Client: The target is the FKBP-type PPIase domain of trigger factor from Desulfosudis oleivorans: KDAAIIDYQARLDGQPVADLPDEQEFHLRIGSGAIDKTFDQQVVGMTVGETRTFEVTFPETHGSKTLAGNTISFTVTLKSLKEEILP

The starting minibinder is: SRMLVPMLRRMAETLERLVGSGDAPAEEVDRYLSAFEMLRTRTLFRIAREEREAVEGGMSEEERAYFEDLYDQVEEYADQAEALRREFDAR

Folding the sequences together gives this model.
Amino acid sequence: KDAAIIDYQARLDGQPVADLPDEQEFHLRIGSGAIDKTFDQQVVGMTVGETRTFEVTFPETHGSKTLAGNTISFTVTLKSLKEEILP
Amino acid sequence: SRMLVPMLRRMAETLERLVGSGDAPAEEVDRYLSAFEMLRTRTLFRIAREEREAVEGGMSEEERAYFEDLYDQVEEYADQAEALRREFDAR
Repeated sequence: KDAAIIDYQARLDGQPVADLPDEQEFHLRIGSGAIDKTFDQQVVGMTVGETRTFEVTFPETHGSKTLAGNTISFTVTLKSLKEEILP
Repeated sequence: SRMLVPMLRRMAETLERLVGSGDAPAEEVDRYLSAFEMLRTRTLFRIAREEREAVEGGMSEEERAYFEDLYDQVEEYADQAEALRREFDAR
């Protein structure tokens, strides 16, 4: 399994999102769906050094009231990719 | 993450009881799913941060196995919650 080191900023209608504060150099385990499965898919398609802005629409049933039913704009910078270290 | 993963396990267990009872109000189930999702995200971010720190410090094979086990546990609980959400929504 791969991990991506990312910076991201989440915005709803141009405003910071309380449940998703800006993060720097975060270890995102690809496939975990920590934010959302479509988020992971976008990151997999990025090139190291790339900054990409994309939207994620969260289902109405999502646990976070801030996110549920909303479309959140993420600006993500891919800092590096790491393969899982195996013996 | 020592505290967060057990909390997530307990939340998945409570969700199973709520859905399985058949008489929990939809609003209560929705609130619990909300809390579960927030904890899951927080937990995964914490694990990933701790894993990165361990890698930078020279992660041992024992530490690698520890982190893989944590990810496996969170995935298990998330899969359980997803299945319960689908079961509930089908009613």

Consultant: All structures and outcomes here are computed rather than measured, so real binding may differ.

Client: The binder's Arg40, on helix 2, hydrogen-bonds to the backbone of target Gly33, and Arg64, on helix 3, grazes target Glu84 and Leu86. Is R40F with R64M favourable?

Consultant: No, it is predicted to be very unfavourable, with no reliable bound pose. Phenylalanine cannot donate that hydrogen bond, which may matter, though R64M could contribute.

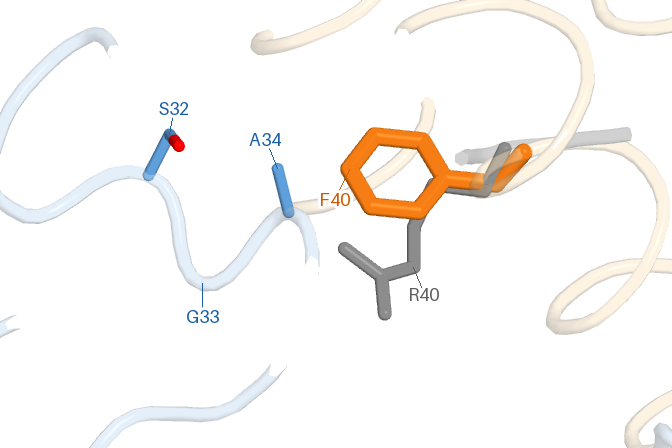
R40F near target Ser32, Gly33 and Ala34, with the old side chain gray, the new one orange and target residues blue. Each close-up shows one of several predicted models, with close polar atoms joined by dashes; some don't hold up in repeat predictions, and the text doesn't count them.

Client: Glu68, on helix 3, forms a salt bridge with target Arg29 and lies near target Glu84. Is the mutant with R40F and E68R predicted to bind worse?

Consultant: Yes, far worse in the prediction, and the complex is uncertain. Besides removing Arg40 again, this probably swaps attraction to Arg29 for repulsion.

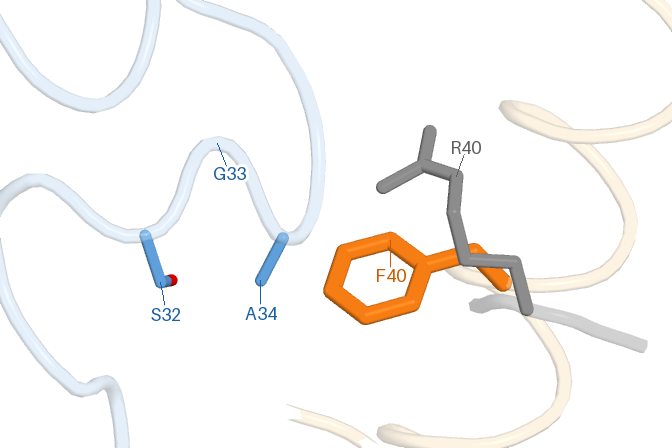
R40F beside target Ser32, Gly33 and Ala34.

Client: Phe45, on helix 2, rests against the target's Tyr8, Phe26, Ala34 and Ile35. Would F45Y strengthen predicted binding?

Consultant: No, predicted binding weakens sharply, leaving no dependable pose. The added hydroxyl lengthens an already large side chain and may find neither room nor a partner in this largely hydrophobic patch.

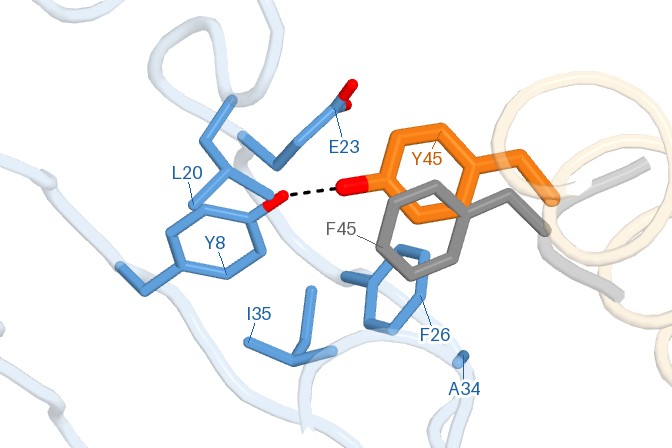
F45Y among target Tyr8, Phe26, Ala34 and Ile35.

Client: Its neighbour Leu44 lies against target Ser32 and Ala34. Would L44F leave modelled binding unaffected?

Consultant: No, a steep drop is expected, and the binder has no convincing placement. Those small target residues let the helix approach closely, so a rigid ring may be too bulky.

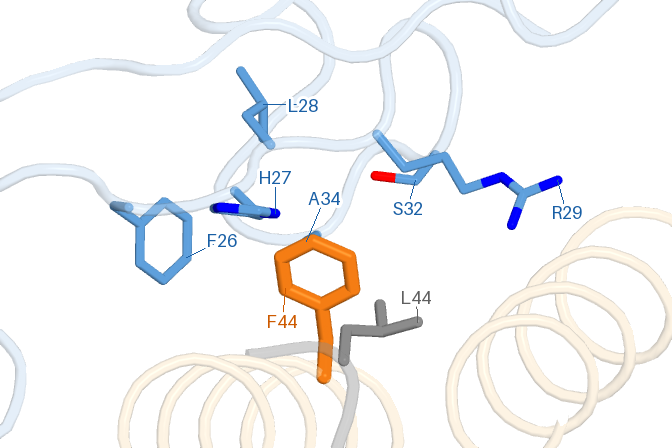
L44F near target Ser32 and Ala34.

Client: What happens with E37K and R40E? Glu37, also on helix 2, touches target Gly63, while Arg40 bonds to the target's Gly33 backbone.

Consultant: Predicted binding falls heavily, with no trustworthy pose. Glutamate cannot donate a hydrogen bond to a backbone carbonyl as arginine can, but the two charge reversals cannot be judged separately.

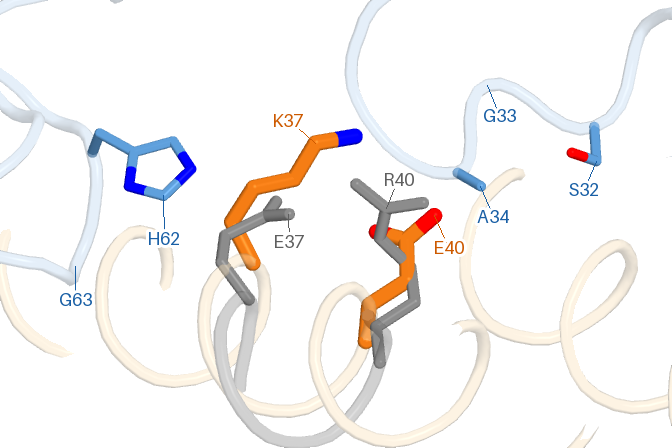
E37K and R40E with target Gly33, Ala34, His62 and Gly63.

Client: Is E37F, at that same contact with target Gly63, favourable?

Consultant: Yes, the prediction is highly favourable, and this becomes the parent sequence. Phe37 covers the target's His62, Gly63 and Ser64, probably because a broad nonpolar face lies against that loop better than a carboxylate that prefers water. The binder's Asp30 also reaches target Lys65, and Ser34 hydrogen-bonds to target Asp19, although Glu51 comes near the like-charged target Glu84.

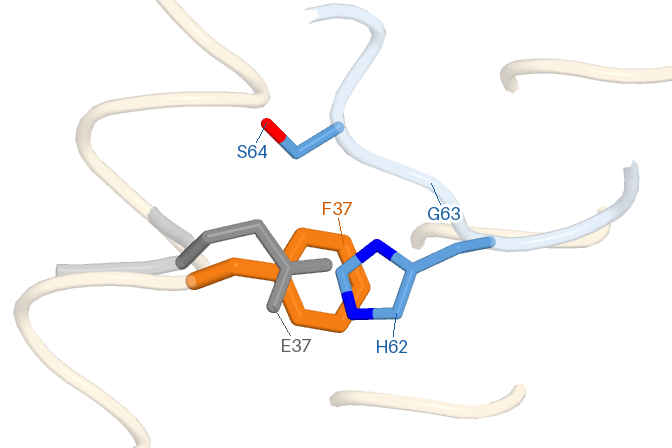
E37F against target His62, Gly63 and Ser64, with the old binder overlaid on the new pose.

Client: Arg40 now bonds to the backbones of target Gly33 and Ala34, while Glu56 has no steady partner. Is the mutant with R40E and E56R expected to bind worse?

Consultant: Yes, the model rates it far worse and cannot place it reliably. Every mutant lacking Arg40 has fared this way, suggesting that its backbone bonds anchor the helix, though each carries another mutation.

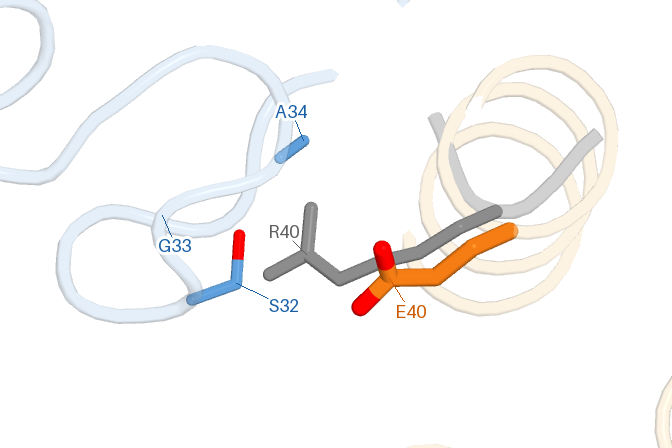
R40E overlaid on the parent pose, near target Gly33 and Ala34.

Client: Would F45R, M59Q and Y71W strengthen computed binding? Phe45's patch now includes target Leu28, the loop residue Met59 brushes target Leu86, and Tyr71, on helix 3, leans on target Arg29.

Consultant: No, it is expected to weaken greatly, with no clear pose. Burying a long, charged arginine in that patch could be costly, but the other mutations may share responsibility.

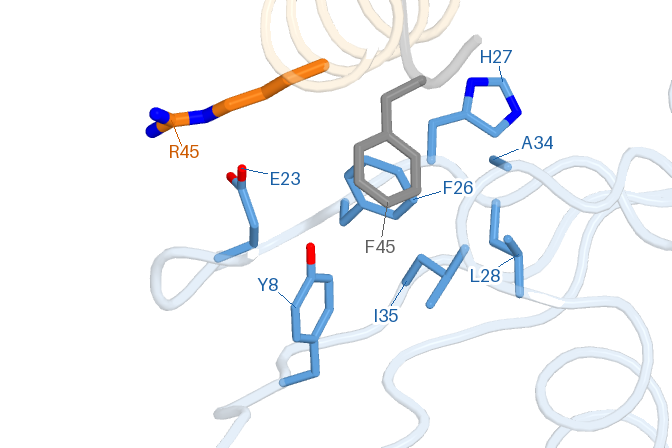
F45R among target Tyr8, Phe26, Leu28, Ala34 and Ile35.

Client: Arg42, on helix 2, forms a salt bridge with target Glu23. Is R42A expected to leave binding unaffected?

Consultant: No, computed binding drops sharply and the pose becomes unreliable. Alanine cannot pair with Glu23, which plausibly explains the loss, although arginine may also stabilise the binder itself.

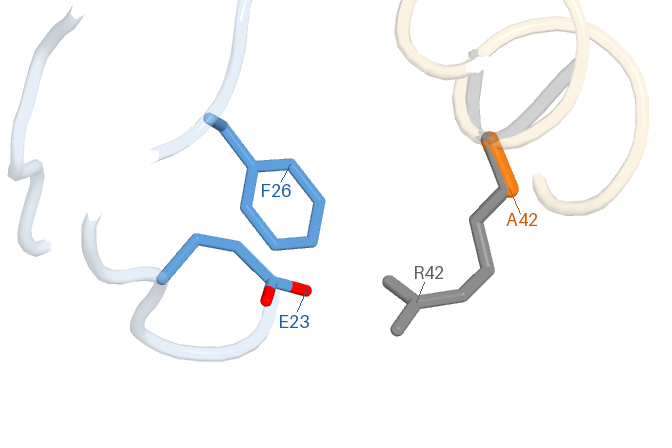
R42A overlaid on the parent pose, near target Glu23 and Phe26.

Client: What happens with S34F, M38A and R49K, all on helix 2? Ser34 hydrogen-bonds to target Asp19, Met38 rests on that same aspartate, and Arg49 touches target His27.

Consultant: Binding decreases greatly in the prediction. Phe34 meets the target's Ala18, Asp19 and Thr66, Ala38 has no steady contact, and Lys49 stays on His27. Covering Asp19 with a ring while removing its hydrogen bond partner is a likely cost.

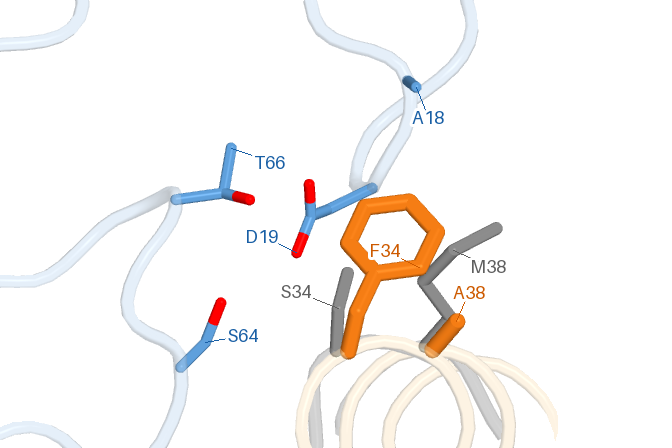
S34F and M38A near target Ala18, Asp19 and Thr66.

Client: Is M38R with R49K favourable, at those same contacts with target Asp19 and His27?

Consultant: Yes, it is predicted to be favourable and becomes the parent sequence. Arg38 lies against Asp19 and adds a salt bridge, the likeliest source of the gain, since Lys49 simply keeps its contact. Leu33 also reaches target Gly63, while Thr41 and Phe45 lose packing against target Ala34 and Leu28, respectively.

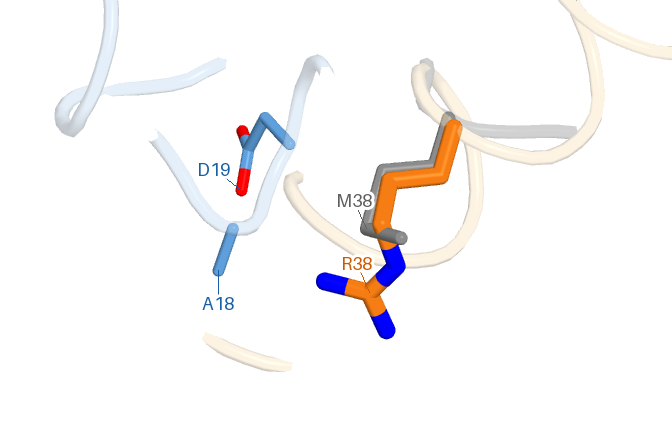
M38R beside target Ala18 and Asp19.

Client: Is the mutant with R52M and E68Q predicted to bind worse? Arg52 touches the target's Ile5, His27 and like-charged Lys82, and hydrogen-bonds to its Ser80. Glu68 forms salt bridges with target Lys1 and Arg29.

Consultant: No, about equally in the model, so the parent sequence stays. Met52 rests on target Ala3 and His27, and Gln68 only skims Arg29. Relieving repulsion with Lys82 may offset the lost polar bonds, or those bonds may contribute little.

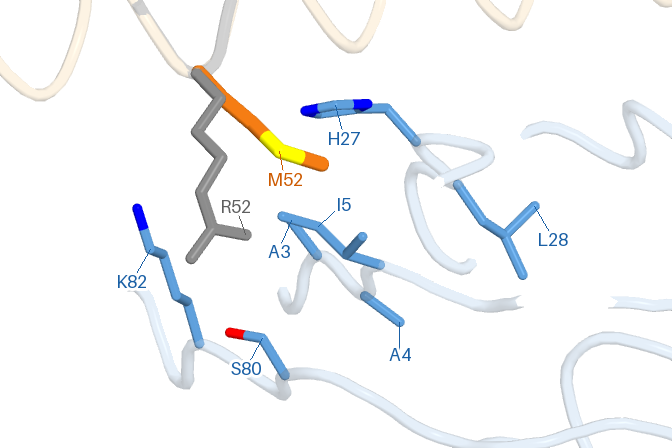
R52M near target Ala3, Ile5, His27, Ser80 and Lys82.

Client: Would T41P with R85N strengthen modelled binding? Thr41 hydrogen-bonds to the target's Ala34 backbone. Arg85, on helix 3, bonds to the target's His62 backbone and touches its Gly63 and Lys65.

Consultant: No, predicted binding is much weaker, with no credible pose. Proline probably distorts helix 2 in the middle of the interface, and asparagine may be too short to replace Arg85.

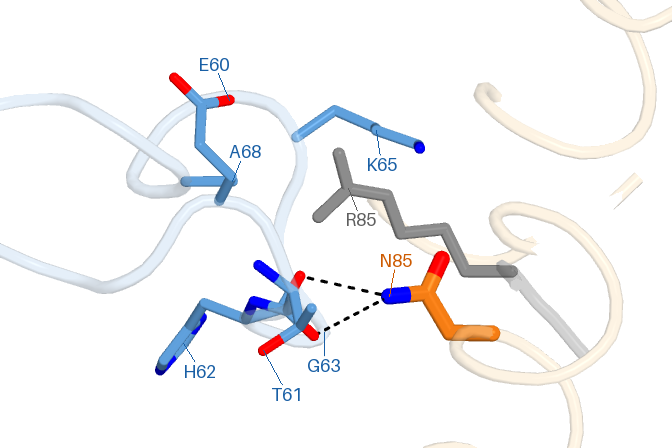
R85N near target His62, Gly63 and Lys65.

Client: Would F45N with E82F leave predicted binding unaffected? Phe45 now touches target Phe26 and His27. Glu82, on helix 3, lies against target His62 and Gly63 and bonds to the latter's backbone.

Consultant: No, binding is expected to rise, and this becomes the parent sequence. Asn45 stays on Phe26 and hydrogen-bonds to the His27 backbone, while Phe82 covers His62 and Gly63 without the old bond. A compact polar group may suit the strand's edge, and a ring the loop, but neither mutation is isolated. Arg64 gains contact with target Leu86, while Arg40 and Arg85 lose their bonds to target Ala34 and His62, respectively.

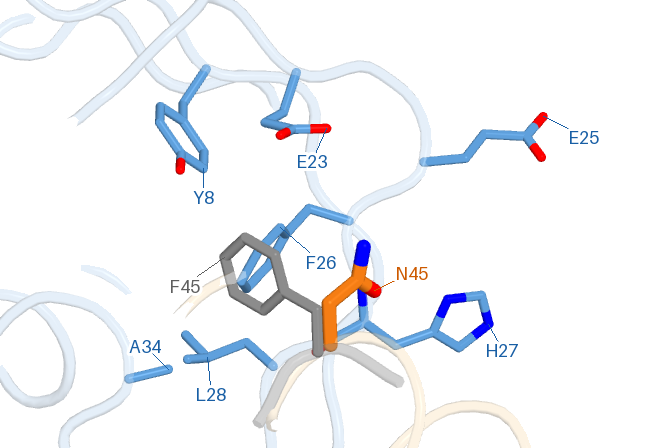
F45N beside target Phe26 and His27.

Client: What happens with D30E, L33F and F37I? Asp30 touches target Lys65 and forms a salt bridge with it, Leu33 touches target Gly63, and Phe37 covers target His62 and Gly63.

Consultant: Predicted binding increases, so all three enter the parent sequence. Glu30 keeps the salt bridge, Phe33 only grazes Gly63, and Ile37 spans the target's Asp19, His62, Gly63 and Ser64. That wider fit may help, though the credit is uncertain. Arg40 regains its bond to target Ala34 as Thr41 loses its own, Glu56 pairs with target Lys82, and Tyr71 reaches target Ser32.

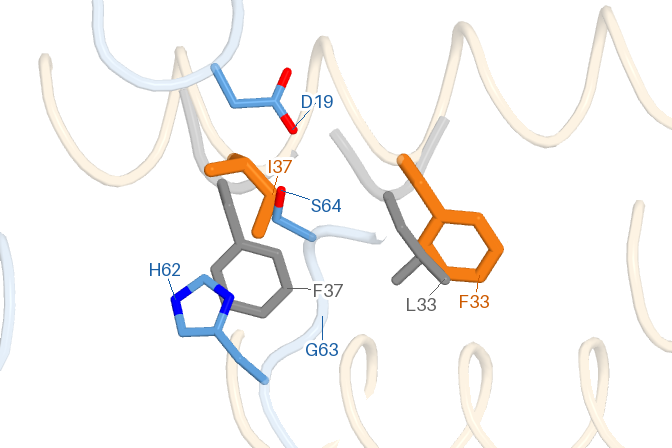
F37I and L33F near target Asp19, His62, Gly63 and Ser64.

Client: Are R38H, N45S and R52Y favourable together? Arg38 pairs with target Asp19, and Asn45 touches target Phe26 and bonds to the target's His27 backbone. Arg52 contacts the target's Ile5, Ser80 and Lys82.

Consultant: No, they are computed to be very unfavourable. Ser45 preserves both contacts, but His38 shifts to target Pro21 and Tyr52 keeps only Lys82. Glu56 also loses its salt bridge to Lys82. These lost charge pairs may outweigh new contacts elsewhere, including a restored bond from Thr41 to target Ala34.

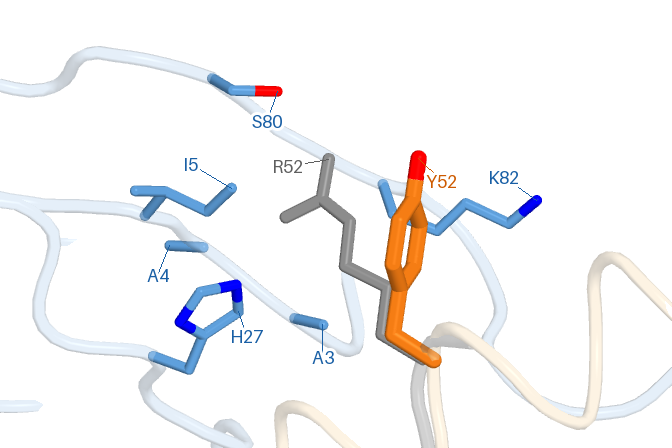
R52Y near target Ile5, Ser80 and Lys82.

Client: Is the mutant with S34T, L44H and A48L expected to bind worse? Ser34 bonds to target Asp19, Leu44 rests on target Ala34, and Ala48 sits against target His27.

Consultant: Yes, far worse by prediction, with no settled pose. A ring at 44, as with L44F, or extra bulk at 48 could hold the helix away from the target, though S34T may also matter.

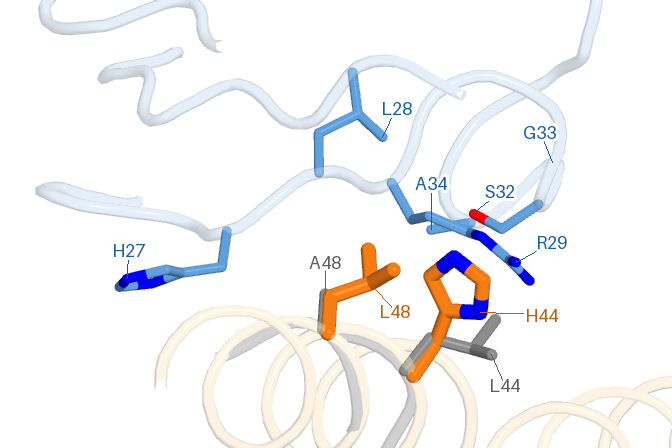
A48L and L44H overlaid on the parent pose, near target His27 and Ala34.

Client: Would T41Y with R85I strengthen predicted binding? Thr41 now touches target Phe26. Arg85 lies against target Gly63 and Lys65 and bonds to the Gly63 backbone.

Consultant: No, modelled binding weakens greatly. Tyr41 reaches the target's Leu20, Ala34 and Ile35, but Ile85 keeps only packing against Gly63. Despite small gains elsewhere, Ile37 leaves target Gly63 and Ser64, and Tyr71 leaves target Ser32. The large ring may shift the helix, or the lost Arg85 bond may loosen the hold on the loop.

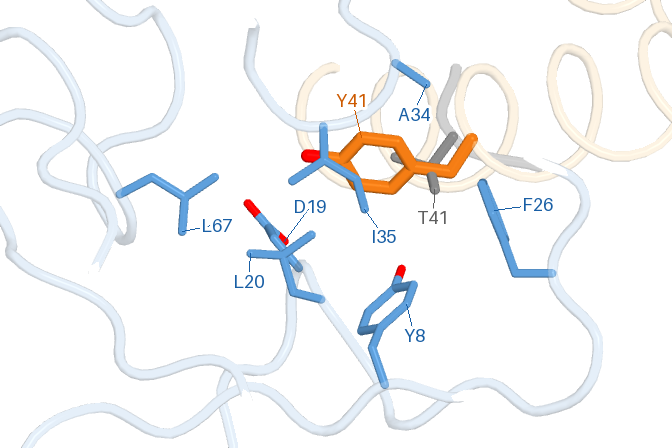
T41Y among target Leu20, Phe26, Ala34 and Ile35.

Client: Would E30M, I37V and Y71I leave computed binding unaffected? Glu30 pairs with target Lys65, Ile37 spans the target's Asp19 and His62 to Ser64, and Tyr71 rests on target Arg29 and Ser32.

Consultant: No, a large drop is predicted, and the pose is doubtful. Removing a charge pair while shrinking two contacting side chains probably costs too much, but their shares are unknown.

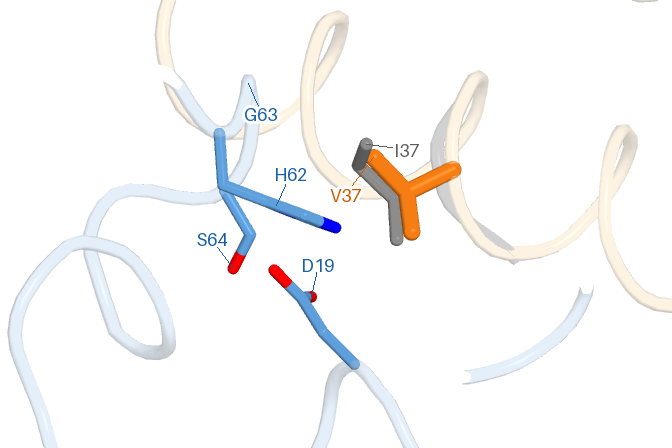
I37V overlaid on the parent pose, near target Asp19, His62, Gly63 and Ser64.

Client: Which design is best overall?

Consultant: The parent sequence carrying D30E, L33F, E37I, M38R, F45N, R49K and E82F has a confidently modelled interface and is predicted to bind far better than the start. Its sequence is: SRMLVPMLRRMAETLERLVGSGDAPAEEVERYFSAFIRLRTRTLNRIAKEEREAVEGGMSEEERAYFEDLYDQVEEYADQAFALRREFDAR

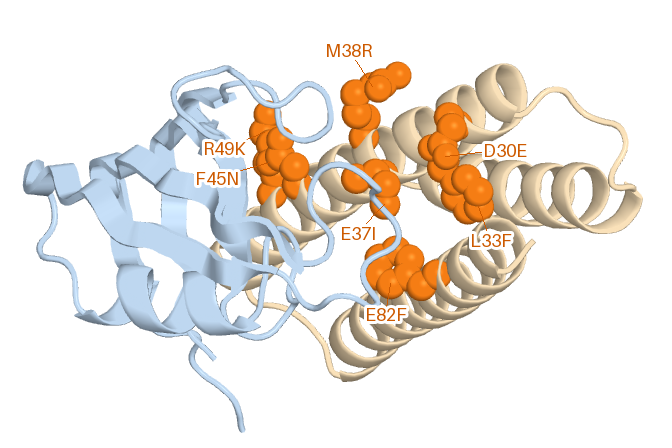
The final complex, with the target pale blue, the binder pale orange and side chains that differ from the start as orange spheres.

Client: What does this target want from a binder?

Consultant: The predictions favour an interface carried by helix 2 and supported by helix 3. The target's His62 to Ser64 loop suits a sizeable hydrophobic residue at binder position 37, the clearest single gain, flanked by Phe82 and Arg85. They also favour side chains that hydrogen-bond to the target's backbone: Arg40 at Gly33 and Ala34, and a compact Asn45 at His27.

Target Asp19 is best served by Ser34 and Arg38, and the target's Lys65, Arg29 and Lys82 by the binder's Glu30, Glu51 and Glu56. Arg42 appears worth keeping, although its salt bridge is not among the final contacts, while Arg52 and Glu68 tolerate joint replacement by methionine and glutamine.

The predictions argue against losing Arg40, placing rings at 34, 41 or 44, enlarging 45 or 48, and putting proline in helix 2. Of these warnings, only L44F and F45Y rest on single mutations; the others are inferred from combinations.